# Side-chain swaps in an antibody Fv against a transcriptional regulator

The target, a transcriptional regulator or one domain of it: MEKEEGFILSNKFRKAVFLEVAAGGKYVNEIAKKHHLFPKMVENAVADLKENGIIKDDGGLELTDTGKKIFTKLKGSDII

The starting antibody Fv: VH: QVQLQESGPGLVAPSQSLSITCTVSGFSLTSYEVNWVRQPPGKGLEWLGMIFQDGDTAYNSALKSRLSISKDNSKSQVFLKMNSLHTDDTARYYCARAEDNALDYWGQGTTVTVSS VL: DIVLTQSPASLSASVGETVTITCRASGNTRILLAWYQQKQGKSPQLLVYYTSKLADGVPSRFSGSGSGTQYSLKINSLQPDDFGSYYCQHNDYKSSTFGGGTKLEIK

Computed backbone of the complex, before any changes:
Amino acid sequence: MEKEEGFILSNKFRKAVFLEVAAGGKYVNEIAKKHHLFPKMVENAVADLKENGIIKDDGGLELTDTGKKIFTKLKGSDII
Amino acid sequence: QVQLQESGPGLVAPSQSLSITCTVSGFSLTSYEVNWVRQPPGKGLEWLGMIFQDGDTAYNSALKSRLSISKDNSKSQVFLKMNSLHTDDTARYYCARAEDNALDYWGQGTTVTVSS
Amino acid sequence: DIVLTQSPASLSASVGETVTITCRASGNTRILLAWYQQKQGKSPQLLVYYTSKLADGVPSRFSGSGSGTQYSLKINSLQPDDFGSYYCQHNDYKSSTFGGGTKLEIK
């Protein structure tokens, strides 16, 4: 799980998307607007996190079981 | 192909400001971060800061009050400014492209000497 | 902020030997650890990223390993072209730091 944690923390946009999805954010355009980010960077981060099994898209973005475990661990360590 | 090239003043007096331009080619500044790193003569590498794709920045906490990084995406240029120079700021200054956690392409660097 | 302590600061070894350079972090880096080689008078070149992934064109006699706070770069079958300085780096979404460097001299 250290590898997935590092993957999230190594990139500003992956970190931002991960945290927004954990907080209930569903859509790329809303995440991009909220953080004043280029939509393409948010789209790339979403694709990366999906490919690595951290988030999924079931009628909107949400954490996978793996994503939830990572969130709990990083929050418990006060990293996020 | 991917290239970065630094251009700076060479010699600068103490208490003045340093301005260095990094010109990039082979990639877009909207797709990759750029970092600044310096190396005093005969010494190790010191990270100065970075500028993200969206123009946000992060800096070495020890130098933050003296540093400013900006860019012009349309000109493919990244700018480093350092105020209140000391002789200790004499170094070779590099810009480097970041992909995730690594600096995969570096410029050749430019030497800046801070001397009376 | 993470502090990286490299050891040794300098090392002499013969061609054909295997050497190991270490990098200790003051906190967990989440495997976000890279290694660079810098030959005399040249810019640094990326060797390893994400602890163990080799950059394109890097010979397989280089390998990186580690986790948490302890990381290593191993060079098998040392070649004359391997002399120079080596730096570890930790980098995350908001900060970066380099180790103090290891100077490798070939006997």

The site centres on the target's N-terminal end. A helical stretch presents Glu2, Lys3, Glu5, Gly6, Leu9 and Ser10, and after the loop residue Asn11 come Lys12, Phe13, Arg14 and Lys15, also helical. Leu37, Met41 and Ile79 lie nearby.

Nothing here has been tested at the bench: structures and effects on binding all come from a model. Residues are numbered sequentially along each chain, not by an antibody scheme. Each mutant is compared with the parent sequence, the best design up to that point.

## Light R30T + Y50F

What happens when light R30T and Y50F are made together? Predicted binding is greatly reduced. In the parent sequence, light Arg30 in CDR-L1 forms a salt bridge with target Glu5 and rests against Ile79, while light Tyr50 in CDR-L2 hydrogen-bonds to target Ser10 and Arg14. Threonine lacks the charge and phenylalanine the hydroxyl, so either loss could matter. The mutant has no reliable placement and is dropped.

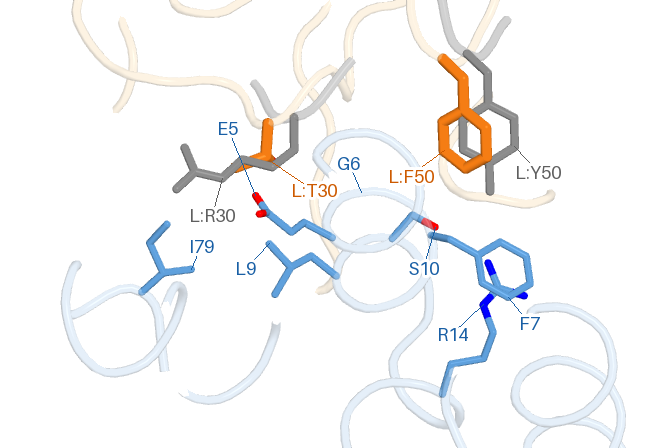
Light R30T + Y50F near target Glu5, Ser10, Arg14 and Ile79, with old side chains gray, new ones orange and target residues blue. In every panel, a dashed line is a polar contact in that particular model; only those that persist from model to model count as bonds in the text.

## Heavy Q53M + light D92N

How does heavy Q53M fare alongside light D92N? The mutant ranks far worse, and the parent sequence stays. Heavy Gln53 in CDR-H2 lies against target Phe13 and Met41, and light Asp92 in CDR-L3 only grazes target Leu9 and Ser10. Methionine would seem to suit such hydrophobic neighbours, so the old contacts do not explain the result, and the new ones are uncertain.

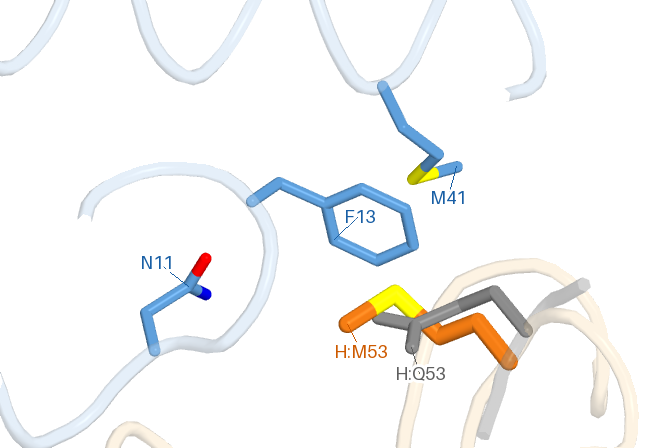
Heavy Q53M with target Asn11, Phe13 and Met41.

## Heavy D54S + light I31Q

What do heavy D54S and light I31Q do? They are predicted to destabilize the complex severely and are not kept. Heavy Asp54 in CDR-H2 pairs with target Lys12 and touches Phe13, and light Ile31 in CDR-L1 sits against target Glu2 and Lys3. Serine cannot form that salt bridge, and glutamine makes a hydrophobic contact polar. With no dependable structure, the two effects cannot be separated.

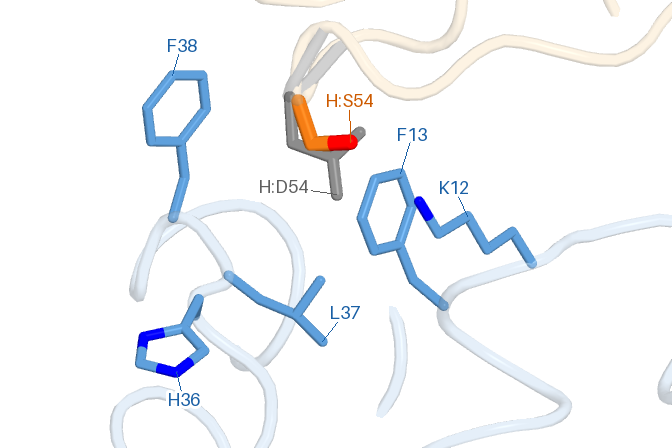
Heavy D54S, laid onto the earlier design's pose, with target Lys12 and Phe13.

## Heavy N101D

What is the effect of heavy N101D? The modelled interaction gets much weaker, so asparagine stays. Heavy Asn101 in CDR-H3 merely brushes target Ser10, yet the mutant has no settled binding mode. That faint contact explains little. Perhaps another negative charge beside heavy Asp100 disturbs the loop.

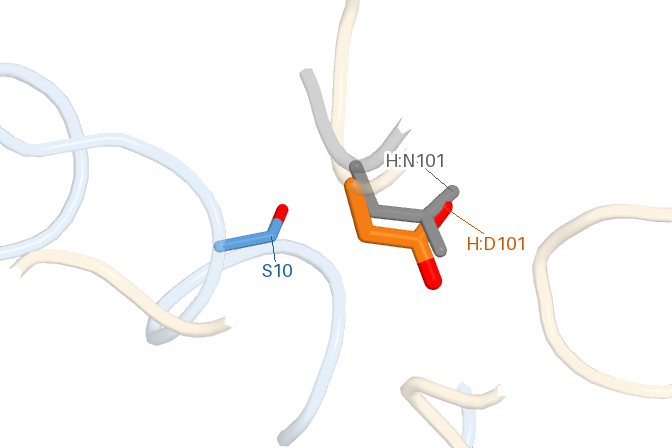
Heavy N101D beside target Ser10.

## Light R30T

And light R30T by itself? It ranks worse and is discarded. The model cannot place it with confidence, but threonine is uncharged and probably too short to replace arginine's contacts with target Glu5 and Ile79. The drop is smaller than with light R30T + Y50F, which suggests that removing the tyrosine hydroxyl carried a cost of its own.

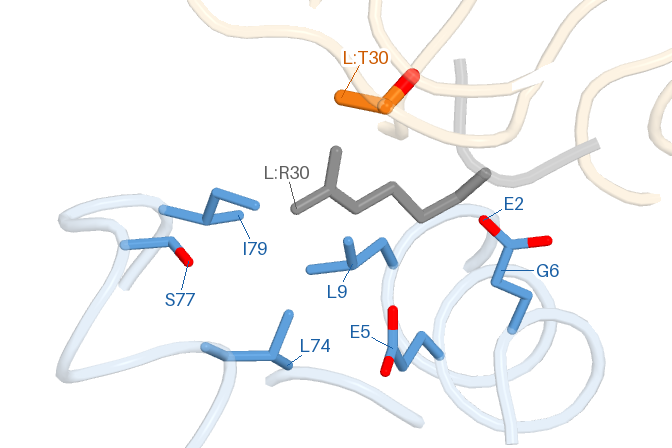
Light R30T with target Glu5, Leu9 and Ile79.

## Light I31V + D92N

How do light I31V and D92N compare with the parent sequence? Predicted binding is improved, and both swaps are carried forward. Light Val31 keeps isoleucine's contacts with target Glu2 and Lys3, and light Asn92 grazes target Leu9 and Ser10 as aspartate did. Elsewhere, light Lys53 is no longer close to target Lys3. Relief of that repulsion may help, though neither swap can be credited alone.

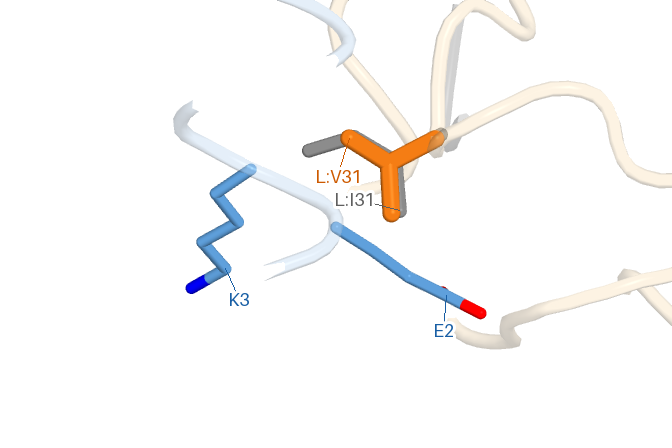
Light I31V with target Glu2 and Lys3.

## Heavy D54E + light N92A

What comes of heavy D54E with light N92A? The pair is predicted to be deleterious and is left behind. Heavy Glu54 preserves the salt bridge to target Lys12, reaches Phe13, Leu37 and Phe38, and hydrogen-bonds to the Phe38 backbone. Light Ala92, however, makes no lasting contact.

Heavy Gln53 also leaves target Met41, light Leu32 leaves target Leu9, and light Tyr93 loses its backbone hydrogen bond to that leucine. The local gains seem to be outweighed by these losses.

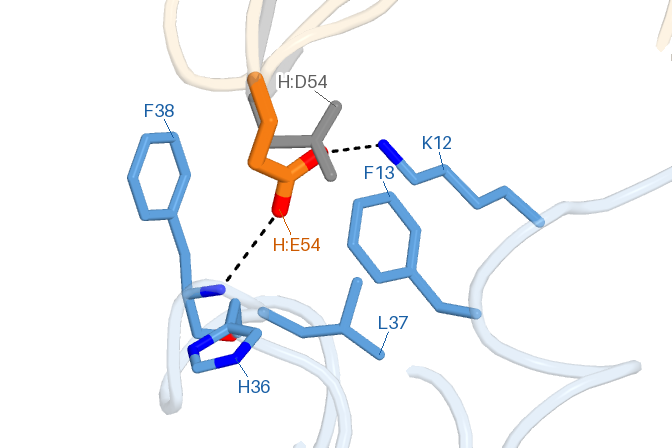
Heavy D54E with target Lys12, Phe13, Leu37 and Phe38.

## Heavy D54Y + light R30Y

Where do two tyrosines, heavy D54Y and light R30Y, leave the design? It ranks far worse, and the parent sequence stands. The old side chains form salt bridges with target Lys12 and Glu5, respectively, and a neutral ring can reproduce neither. That is a plausible cause, although the mutant's geometry is unresolved.

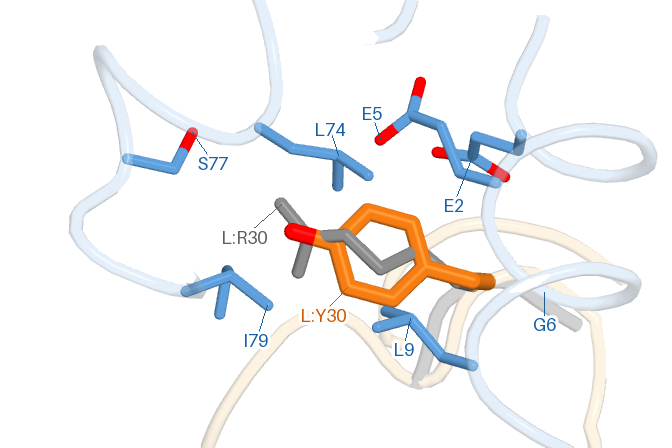
Light R30Y, laid onto the earlier design's pose, with target Glu5 and Ile79.

## Light R30L + Y93D

What about light R30L with Y93D? Predicted binding is sharply reduced, with no trustworthy placement, and neither swap is adopted. Leucine gives up the charge pairing with target Glu5. Light Tyr93 in CDR-L3 lies against target Leu9, Lys12 and Lys15 and shares a backbone hydrogen bond with Leu9. Aspartate might attract the lysines, but it offers far less surface than the ring.

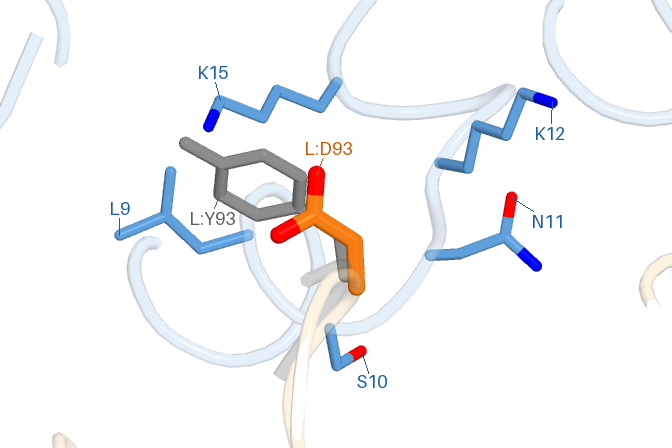
Light Y93D with target Leu9, Lys12 and Lys15.

## Heavy F52W

How does the complex respond to heavy F52W? The modelled interaction gets stronger, and this mutant becomes the parent sequence. Heavy Phe52 in CDR-H2 rests against target Lys12, whereas tryptophan covers Asn11 as well. Heavy Asp54 also picks up contact with target Phe13, while light Leu32 loses touch with target Leu9. The broader ring probably fills the space beside the lysine's hydrocarbon stem more fully.

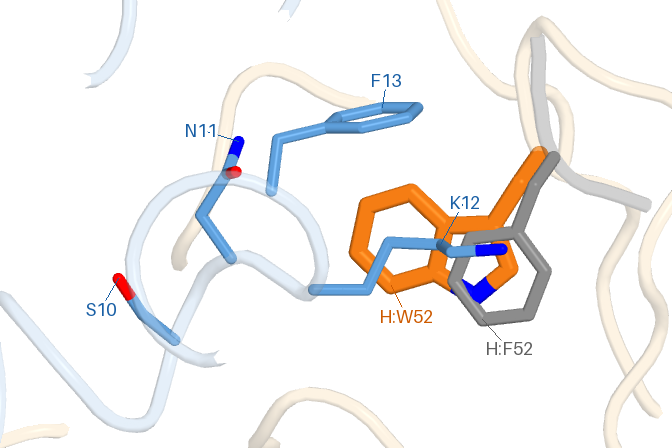
Heavy F52W with target Asn11, Lys12 and Phe13.

## Heavy W52Y + light Y93M

What follows from heavy W52Y and light Y93M? A large loss of stability is predicted for the complex, so both are rejected. Heavy Trp52 and light Tyr93 each press a ring against target Lys12. Shrinking one and replacing the other with a flexible chain may leave the lysine poorly enclosed, but there is no firm structure to confirm this.

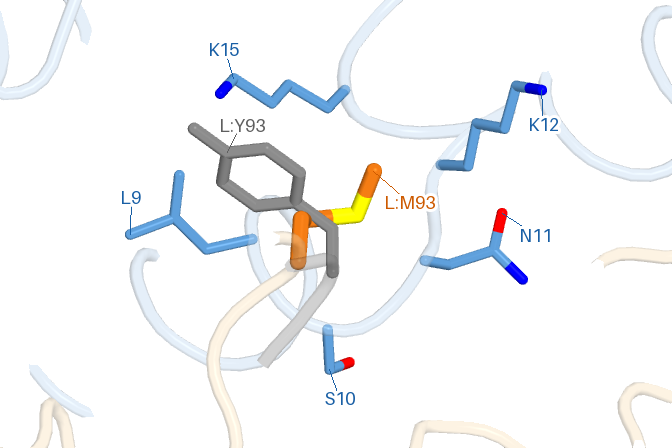
Light Y93M with target Leu9, Lys12 and Lys15.

## Heavy Q53W + light Y93G

How does heavy Q53W do when paired with light Y93G? This mutant ranks much worse, has no clear binding mode and goes no further. Tryptophan may be too bulky for glutamine's place by target Phe13 and Met41. Glycine removes the whole side chain that lay against target Leu9, Lys12 and Lys15, and may loosen CDR-L3.

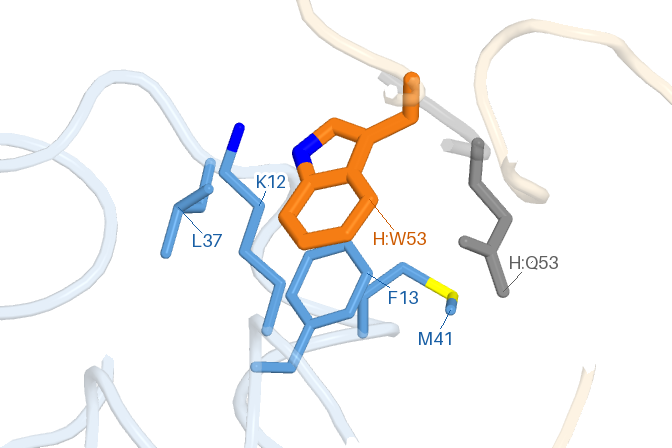
Heavy Q53W with target Phe13 and Met41.

## Light N92R + Y93T

What do the neighbouring swaps light N92R and Y93T bring? They are predicted to be strongly deleterious, and the parent sequence is retained. Light Arg92 only skims target Leu9 and Ile79. Light Thr93 keeps the backbone hydrogen bond to target Leu9, adds another to the same backbone and still touches Lys12, but the tyrosine's packing against Leu9 and Lys15 is gone. Heavy Trp52 also slips off target Asn11. Extra hydrogen bonding apparently does not compensate, though the arginine may share the blame.

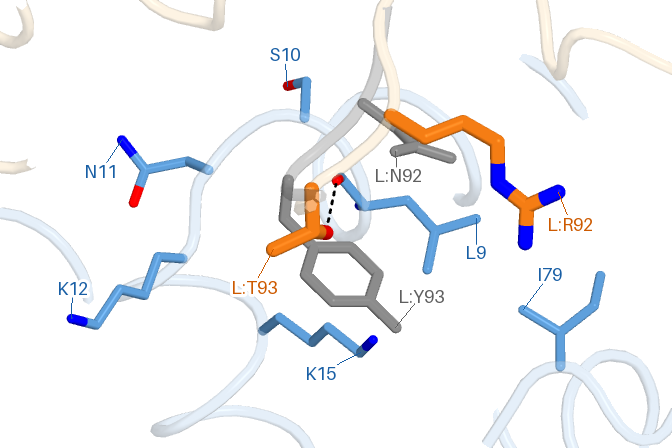
Light N92R + Y93T with target Leu9, Lys12, Lys15 and Ile79.

## Light L32F + N92Y

What happens with rings introduced by light L32F and N92Y? The modelled interaction gets far weaker, and both are set aside. Light Leu32 in CDR-L1 fits against target Gly6 and Ser10, with light Asn92 just reaching Leu9 and Ser10. A glycine lets a partner come very close to the helix, so larger side chains may crowd it. The mutant's structure is too uncertain to show this.

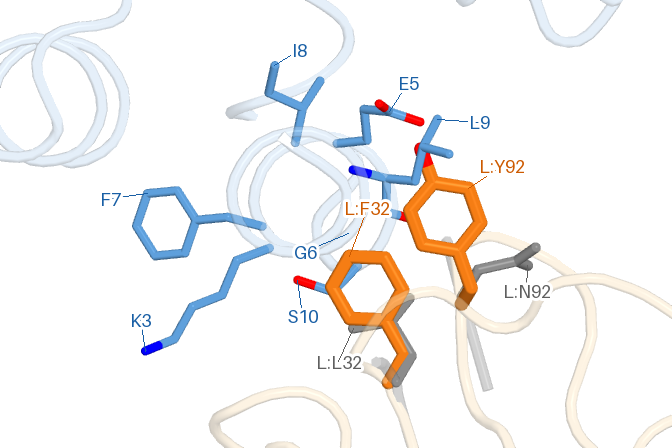
Light L32F + N92Y, laid onto the earlier design's pose, with target Gly6, Leu9 and Ser10.

## Heavy D54S + light L32Y

How does heavy D54S fare with light L32Y? Predicted binding is heavily reduced, and the parent sequence is unchanged. Serine again forfeits the salt bridge to target Lys12, and tyrosine puts a ring where leucine met target Gly6 and Ser10. Either could account for the lack of a credible placement.

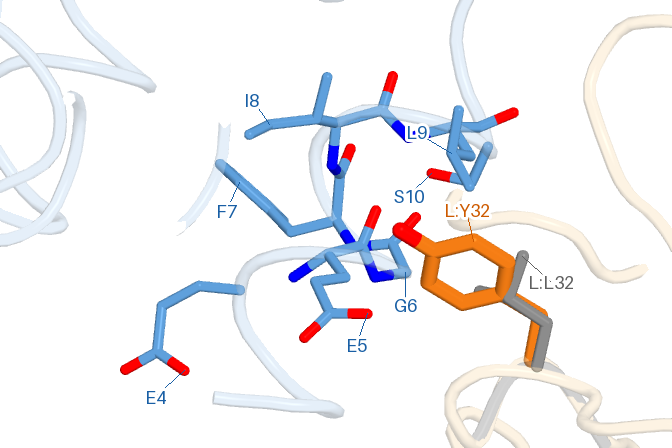
Light L32Y, laid onto the earlier design's pose, with target Gly6 and Ser10.

## Heavy D100L + light V31L

What is the result of heavy D100L and light V31L? The mutant ranks worse and is not taken up. Heavy Asp100 in CDR-H3 forms a salt bridge with target Arg14, while leucine there finds no stable partner. Light Leu31 touches target Glu2 and Lys3 just as valine does, and light Tyr50 loses its hydrogen bond to target Ser10. The missing polar contacts are the likelier cause, though the swaps are not tested apart.

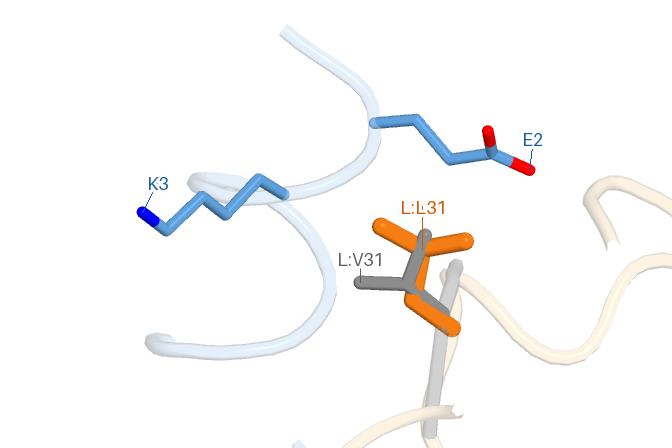
Light V31L with target Glu2 and Lys3.

## Heavy W52Q

What does heavy W52Q do alone? It is predicted to destabilize the complex greatly, so tryptophan stays. Glutamine hardly reaches target Lys12 and no longer covers Asn11. Heavy Asp54 comes off target Phe13, light Tyr93 gains contact with target Ser10 and Asn11 but loses its backbone bond to Leu9, and light Lys94 ends up near the similarly charged target Lys15. The large ring thus appears to hold both chains in position.

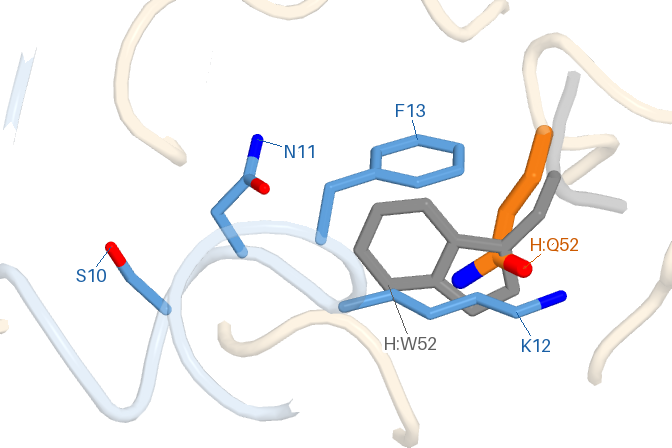
Heavy W52Q with target Asn11, Lys12 and Phe13.

## Heavy A98R + light N91Q

How do heavy A98R and light N91Q perform? Together they are predicted to be beneficial, and both are kept. Heavy Ala98 in CDR-H3 has no persistent contact with the target, but arginine hydrogen-bonds to both the side chain and the backbone of target Ser10. Light position 91 in CDR-L3 makes no consistent target contact as either residue. The arginine's reach is the visible explanation, although an indirect contribution from glutamine cannot be excluded.

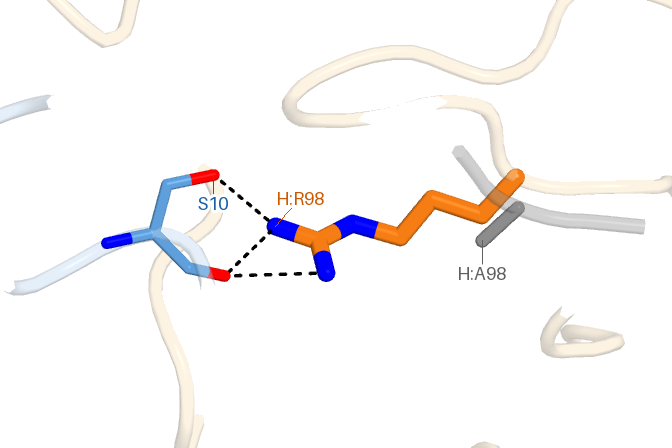
Heavy A98R with target Ser10.

## The resulting design

The best design carries heavy F52W + A98R and light I31V + N91Q + D92N. It ranks far better than the starting Fv, and its interface is predicted with confidence.

Its sequence: VH: QVQLQESGPGLVAPSQSLSITCTVSGFSLTSYEVNWVRQPPGKGLEWLGMIWQDGDTAYNSALKSRLSISKDNSKSQVFLKMNSLHTDDTARYYCARREDNALDYWGQGTTVTVSS VL: DIVLTQSPASLSASVGETVTITCRASGNTRVLLAWYQQKQGKSPQLLVYYTSKLADGVPSRFSGSGSGTQYSLKINSLQPDDFGSYYCQHQNYKSSTFGGGTKLEIK

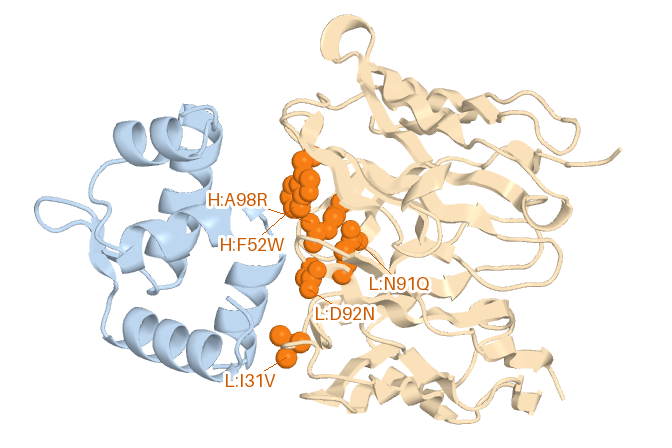
The whole final complex, with the target pale blue, the binder pale orange and side chains that differ from the start as orange spheres.

## What does this target want from a binder?

The predictions favor rings and acids around target Lys12. Tryptophan at heavy 52 covers target Asn11, Lys12 and Phe13, while heavy Asp54 and Asp56 pair with the lysine. Light Tyr93 adds packing against target Leu9, Lys12 and Lys15 and a backbone bond to Leu9. Nearby, heavy Gln53 rests on target Met41.

They also favor long or charged side chains with specific partners: light Arg30 for target Glu5, heavy Asp100 for target Arg14, and heavy Arg98 for target Ser10. Along the N-terminal helix, modest aliphatic residues fit, with light Val31 against target Glu2 and Lys3 and light Leu32 against Gly6 and Ser10. Light Asn28 and the backbone of light Gly68, a framework residue, hydrogen-bond to target Glu2.

The clearest swaps to avoid, each predicted to be deleterious alone, are heavy W52Q, heavy N101D and light R30T. Removing other salt bridges, replacing light Tyr93 and putting rings at light 32 also look unfavorable, though those changes appear only in pairs.